# Tuning an antibody interface against a HicB-like antitoxin

The starting design was an antibody Fv modelled against a bacterial HicB-like antitoxin domain-containing protein. All structures and binding effects here were computed and would need confirming by experiment.

Target sequence: MAIILKERATALTAIVEPSDGKYVIVCPELDLAAEGDTLEAAFEDLIEMAIDYAEQYMEEYDRFSQSPNRAAHAPFIQAIHAMGSKEHVKTLFT

Starting design: VH: QVQLVQSGAEVKKPGASVKVSCKASGYTFTSHLMHWVRQAPGQGLEWVGWIHPEKDKAFYAQKFRGRVTMTRDTSISTAYMELSRLRSDDTAVYYCARNLRRTPPYFGSLGPWGRGTLVTVSS VL: QAVLTQPPSVSGAPGQRVTISCTGSSSNIGDSNEVHWYQQLPGTAPKLLIYEDNERPSGVPDRFSGSKSGTSASLAITGLQAEDEADYYCQSKKSGSRYVVFGGGTQLTVL

This is the structural model for those sequences.
Amino acid sequence: MAIILKERATALTAIVEPSDGKYVIVCPELDLAAEGDTLEAAFEDLIEMAIDYAEQYMEEYDRFSQSPNRAAHAPFIQAIHAMGSKEHVKTLFT
Amino acid sequence: QVQLVQSGAEVKKPGASVKVSCKASGYTFTSHLMHWVRQAPGQGLEWVGWIHPEKDKAFYAQKFRGRVTMTRDTSISTAYMELSRLRSDDTAVYYCARNLRRTPPYFGSLGPWGRGTLVTVSS
Amino acid sequence: QAVLTQPPSVSGAPGQRVTISCTGSSSNIGDSNEVHWYQQLPGTAPKLLIYEDNERPSGVPDRFSGSKSGTSASLAITGLQAEDEADYYCQSKKSGSRYVVFGGGTQLTVL
Repeated sequence: MAIILKERATALTAIVEPSDGKYVIVCPELDLAAEGDTLEAAFEDLIEMAIDYAEQYMEEYDRFSQSPNRAAHAPFIQAIHAMGSKEHVKTLFT
Repeated sequence: QVQLVQSGAEVKKPGASVKVSCKASGYTFTSHLMHWVRQAPGQGLEWVGWIHPEKDKAFYAQKFRGRVTMTRDTSISTAYMELSRLRSDDTAVYYCARNLRRTPPYFGSLGPWGRGTLVTVSS
Repeated sequence: QAVLTQPPSVSGAPGQRVTISCTGSSSNIGDSNEVHWYQQLPGTAPKLLIYEDNERPSGVPDRFSGSKSGTSASLAITGLQAEDEADYYCQSKKSGSRYVVFGGGTQLTVL
């Protein structure tokens, strides 16, 4: 089957760096950074940030989606908002 | 009306610790990060760190790691900053300042501010 | 010392326009991070003056405005008044982190 695609045009990245007995995790597409005592804790924190960020973005969508600072985030925000749950939002990350 | 009321001035000797409080009112205390910013006499603003009041998680500027602890008591809507092993160059006004937007994202602007707590460290 | 660079002082006469610059780098202002401005009147706490590059909180007159381009931001004050004599600080964030960064401050004198 010729593919698909790309249904992941809005895929997010999680970059992990160990730091002083903790894990720092960064999502460069949304400029989010989290940390935790374990990789799983850091990733859970990142996912919570992403969901809360998407909610705030959607409250002022017209302003943020046209802002030079944040316009590039809009497709990711829409994908996160559409997912509705942590479990589904995790699937956006590679 | 959002208000941040800070504890009174402190005079300390080098090597001691100080704990400054910031009582919040007029909003849901756990919905916004609380920042601590200090200002030495005649100097600029220096960010110390913030606390996430719901998660009880703090994040500190590198300069203060190992000497600062930020805590909170949600039952009385109060944030605390404790700085240990004080030195004379820790003399400053210490402000609490609420993150303007609710947590997250970290859109980083600060308001309102407390009136500050002068901490004097003299040897 | 300060991560963001501001002129140490600026001055202007009543009624004039002044600007205060805030210069960062590609790792903060230049990486699409917002810039915020604070006014600190003598003997008082800082007060949020401009947020998110160019937004004014309620109660801030429209003669205060902000802009951002590249690695720099600017605060403009038109119709300068005696009560505008204060210290002004810019603030942003370091990309990929939770670190807040401030400018060194600018003392505005109204002559």

Binder residues are labelled HC (heavy chain) or LC (light chain) and numbered sequentially along each chain.

At the centre, HC Pro104, Tyr106 and Phe107 of CDR-H3 lay against a patch including target Met49, Tyr53 and Phe64. Charged pairs surrounded them: CDR-H2 lysines met target Asp45 and Glu48, CDR-H3 arginines met target Glu59 and Glu60, and LC glutamates met target Arg63 and Arg70. The LC also held target Asn69 and Asp31.

## CDR-L3 and CDR-H2 at the acidic face

LC Gly96 to Asn was expected to raise affinity. Glycine had offered only a backbone hydrogen bond to target Asp31. Asparagine kept it and rested against target Val26 and Pro28, probably covering unused surface. This mutant became the parent, the design on which further swaps were made.

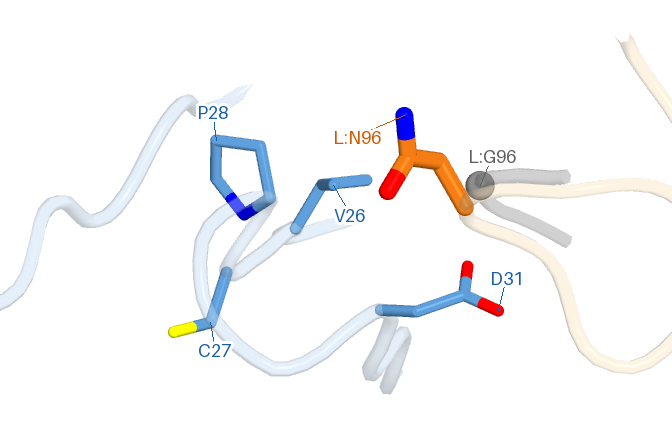
LC Gly96 to Asn, with the old residue gray, the new orange, and target Val26, Pro28 and Asp31 blue. These views use one predicted model apiece and draw its polar contacts as dashes; some don't hold up in repeat predictions, and the text doesn't count them.

When the parent underwent HC Lys55 to Asn, the complex was predicted to form far less readily. Lysine had made salt bridges to target Asp45 and Glu48, whereas the shorter, neutral asparagine found no lasting partner. Losing that attraction probably explained the drop, and lysine stayed.

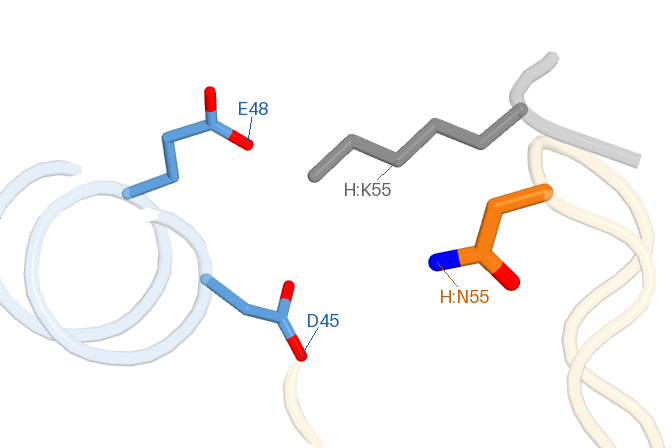
HC Lys55 to Asn beside target Asp45 and Glu48.

## The light chain around target Asn69 and Asp31

The LC Ser32 to Gly mutant's predicted affinity sank below the parent's. Serine had nestled against target Asn69, while glycine made a backbone hydrogen bond to it instead. Lost packing or a floppier loop may have outweighed that bond, and the swap was dropped.

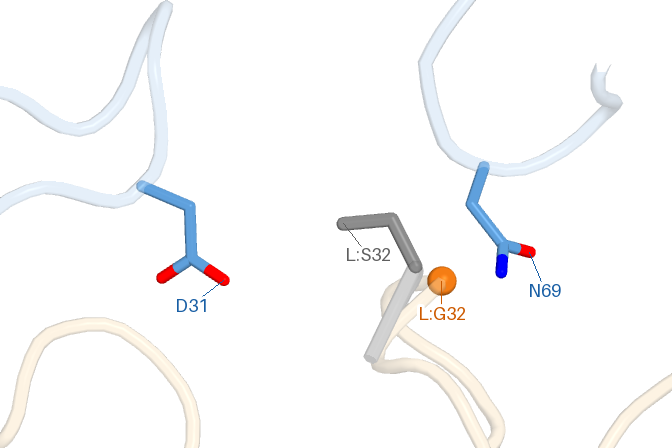
LC Ser32 to Gly near target Asp31 and Asn69.

Bearing LC Glu34 to Ser and LC Arg98 to Gln, the binder was computed to bind more strongly. LC Ser34 kept a hydrogen bond to target Asn69 but lost the salt bridge to target Arg70, which LC Glu52 took over by leaving target Arg63. LC Gln98 traded a salt bridge with target Asp45 for a hydrogen bond to the backbone of target Ala33. These exchanges did not clearly explain the gain, and neither swap could be credited alone. Both entered the parent.

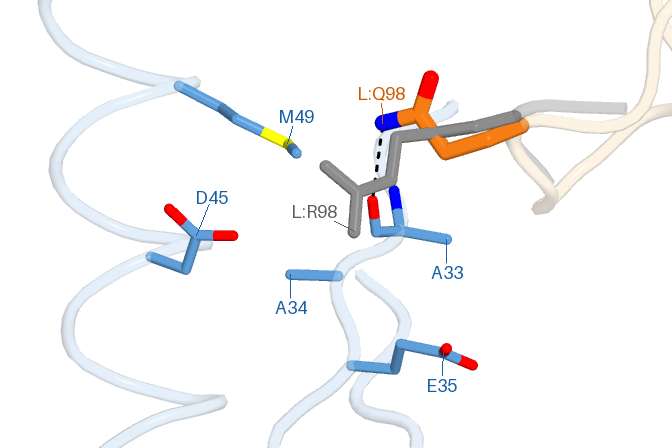
LC Arg98 to Gln near target Ala33, Ala34 and Asp45.

LC Asn33 to Gln with LC Ser34 to Glu was set against that parent, and its predicted binding was superior. LC Asn33 had only grazed target Asn69, whereas the longer glutamine hydrogen-bonded to target Asp31. The restored glutamate regained its packing on target Asn69 and its bridge to target Arg70, while LC Glu52 returned to target Arg63. The added reach and recovered charge pairing may both have helped. This mutant became the parent.

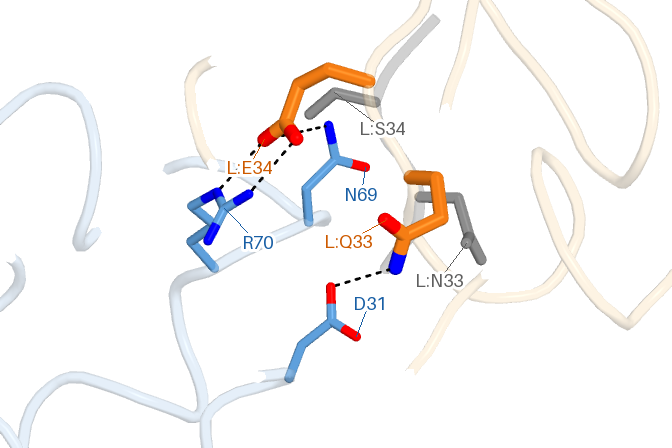
LC Asn33 to Gln and Ser34 to Glu with target Asp31, Asn69 and Arg70.

LC Ser32 to Leu with LC Lys93 to Asn was expected to lower affinity sharply. Leucine scarcely met target Asn69, where serine had packed, and asparagine lost lysine's salt bridge to target Asp31. LC Glu34 and Asp53 also lost their hydrogen bonds to target Asn69, suggesting a disturbed polar network. Neither swap was kept.

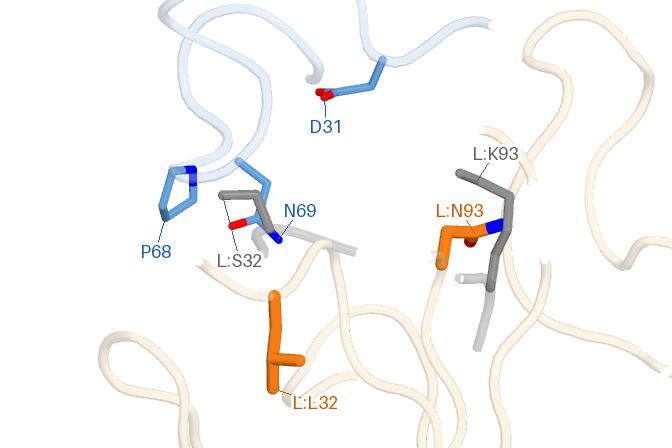
LC Ser32 to Leu and Lys93 to Asn with target Asp31, Pro68 and Asn69.

## Around target Arg70

With HC Phe107 to Leu and LC Asp53 to Asn, the complex was predicted to form less readily. The phenyl ring had touched target Tyr53, Gln56, Phe64 and Arg70, but leucine merely brushed the last. LC Asn53 preserved the hydrogen bond to target Asn69, although LC Ser32 and Glu34 loosened their hold there. Ring loss seemed the likelier cause but was not isolated. The parent stood.

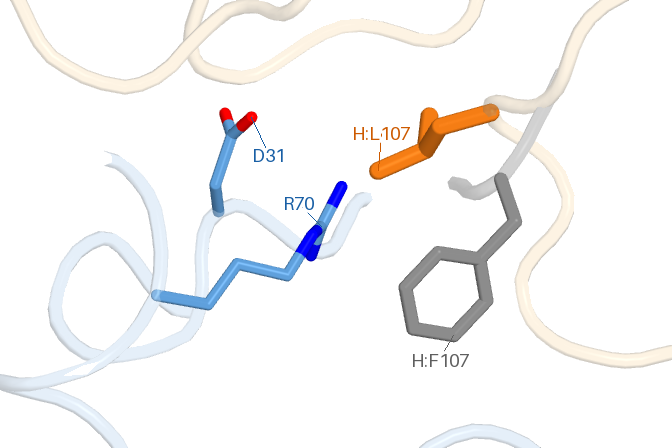
HC Phe107 to Leu near target Asp31 and Arg70, with the old binder laid onto the new pose.

For LC Glu34 to His with LC Asn96 to Tyr, modelled affinity fell far below the parent's. Histidine hydrogen-bonded to target Asn69 and Arg70 but lacked glutamate's salt bridge. Tyrosine kept asparagine's contacts and added packing against target Asp31. Since serine had earlier replaced this glutamate in an improved mutant, lost charge was an incomplete explanation, and the bulky rings may have fitted poorly. Both were discarded.

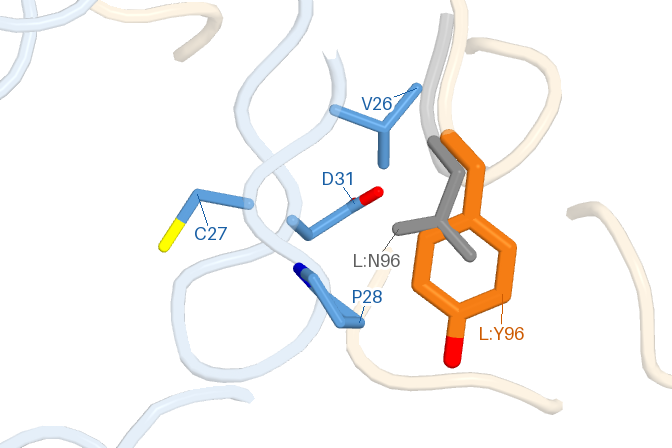
LC Asn96 to Tyr beside target Val26, Pro28 and Asp31.

## Charge pairs in CDR-H2 and CDR-L2

Bearing HC Lys55 to Asn and LC Glu55 to Gln, the binder was predicted to bind about as strongly as before. The HC swap again removed salt bridges to target Asp45 and Glu48, and glutamine lay against target Arg63 without glutamate's charge pairing. The contacts did not explain why a swap so costly earlier was tolerated here. The parent was retained.

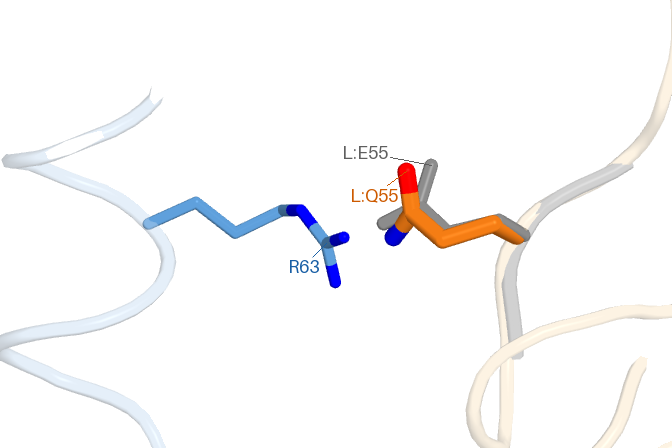
LC Glu55 to Gln beside target Arg63.

HC Lys55 to Asn with LC Glu52 to Tyr was compared with the parent, and its computed binding was inferior. The lysine's bridges vanished again, while tyrosine leaned on target Arg63 but could not pair with its charge. Weaker attraction at either site may have contributed, and neither swap advanced.

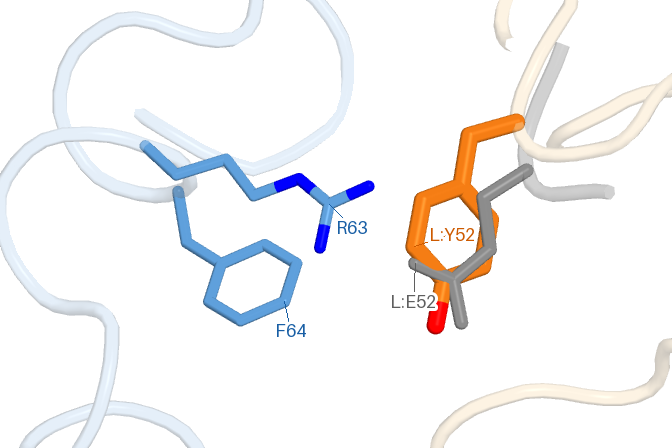
LC Glu52 to Tyr near target Arg63 and Phe64.

## The light chain from target Arg63 to Arg70

LC Glu34 to Tyr with LC Glu55 to Asp was expected to lower affinity. Tyrosine lay against target Asn69 and Arg70 and hydrogen-bonded to target Ser67, giving up glutamate's hydrogen bond and salt bridge. The shorter aspartate kept the bridge to target Arg63 but lost the packing. Either loss could have mattered, so both glutamates stayed.

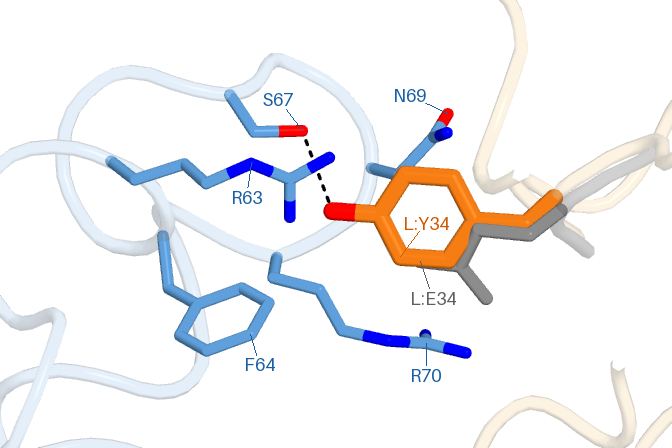
LC Glu34 to Tyr with target Ser67, Asn69 and Arg70.

After LC Ser32 to Asn, the complex was predicted to form about as readily. Asparagine sat against target Asn69 as serine had, suggesting that either small polar side chain sufficed. Serine was kept.

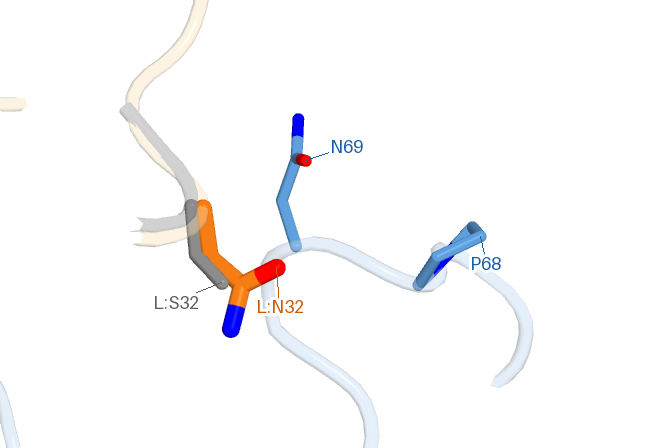
LC Ser32 to Asn beside target Pro68 and Asn69.

## The CDR-H3 core

The HC Pro104 to Ile mutant's computed affinity stayed roughly level with the parent's. Proline had covered target Met49, Asp52 and Tyr53, while isoleucine covered target Tyr53 and Gln56. One nonpolar contact surface apparently replaced another, and proline remained.

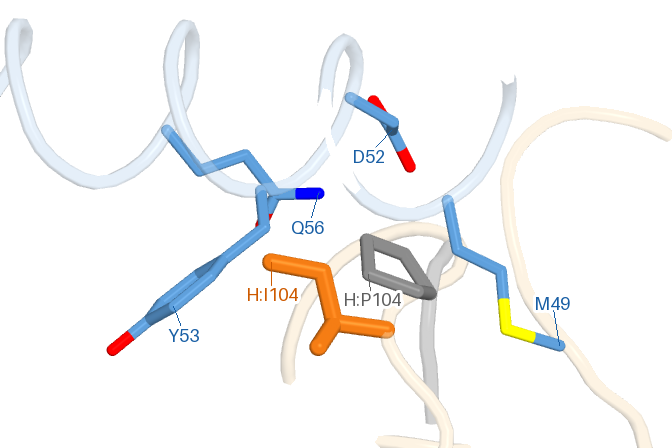
HC Pro104 to Ile with target Met49, Asp52, Tyr53 and Gln56.

Carrying HC Tyr106 to His, the binder had essentially unchanged predicted strength. Both rings pressed against target Asp31 and Leu32 and both residues hydrogen-bonded to target Arg70. Histidine exchanged contacts with target Met49 and Ala33 for packing on target Tyr53 and hydrogen bonds to the target backbone at Leu30 and Asp31. The trade seemed even, and tyrosine stayed.

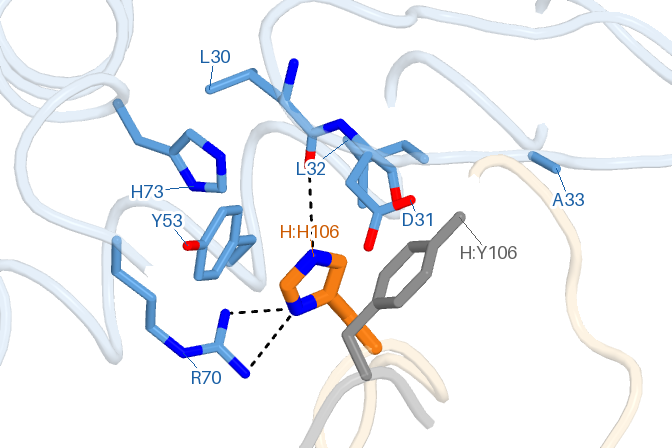
HC Tyr106 to His among target Leu30, Asp31, Leu32, Tyr53 and Arg70.

HC Phe107 to Leu with LC Ser97 to Tyr was weighed against the parent, and its modelled binding was inferior. Leucine held none of the ring's contacts. Serine had only skimmed target Asp31 and Ala33, whereas tyrosine hydrogen-bonded to target Glu17 and touched target Val26, apparently too little to compensate. Neither swap was adopted.

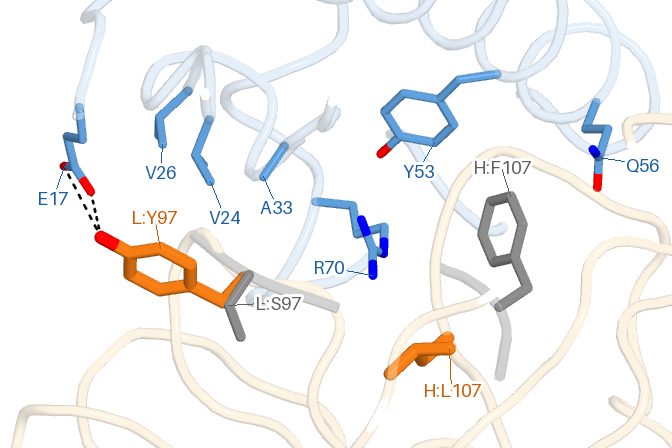
HC Phe107 to Leu and LC Ser97 to Tyr with target Glu17, Val26, Tyr53, Gln56 and Arg70.

## The whole interface

The best design carried LC Asn33 to Gln, Gly96 to Asn and Arg98 to Gln. It was predicted to bind far better than the start, with a confidently modelled interface.

Final design: VH: QVQLVQSGAEVKKPGASVKVSCKASGYTFTSHLMHWVRQAPGQGLEWVGWIHPEKDKAFYAQKFRGRVTMTRDTSISTAYMELSRLRSDDTAVYYCARNLRRTPPYFGSLGPWGRGTLVTVSS VL: QAVLTQPPSVSGAPGQRVTISCTGSSSNIGDSQEVHWYQQLPGTAPKLLIYEDNERPSGVPDRFSGSKSGTSASLAITGLQAEDEADYYCQSKKSNSQYVVFGGGTQLTVL

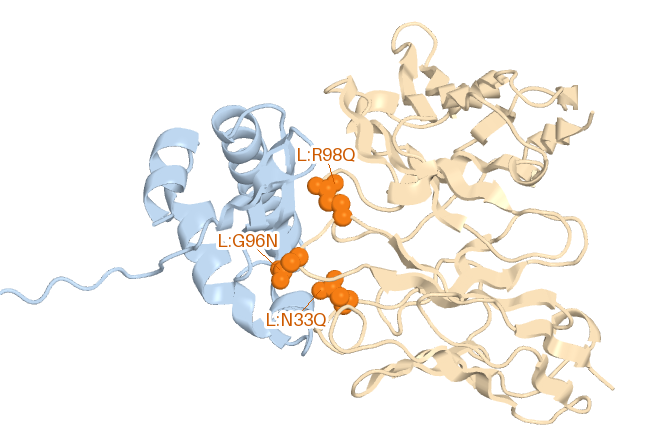
The final complex, with the target pale blue, the binder pale orange and side chains differing from the start as orange spheres.

The predictions favored an aromatic core with a polar rim. They preferred phenylalanine at HC 107, against target Tyr53 and Phe64, while HC 104 accepted another nonpolar residue and HC 106 another polar ring. Along target Val26 to Ala33 they favored amides at LC 33, 96 and 98, though only LC Asn96 was tested alone. Target Asn69 suited a small polar side chain at LC 32.

The favored design also matched charges: glutamates at LC 34, 52 and 55 faced target Arg70 and Arg63, and lysines at HC 55 and LC 93 faced target carboxylates, although some mutants tolerated lost salt bridges. The predictions argued against glycine at LC 32 and removing HC Lys55 alone. On the weaker evidence of paired swaps, they also disfavored leucine at HC 107 or LC 32, asparagine at LC 93, and rings at LC 34 or 52.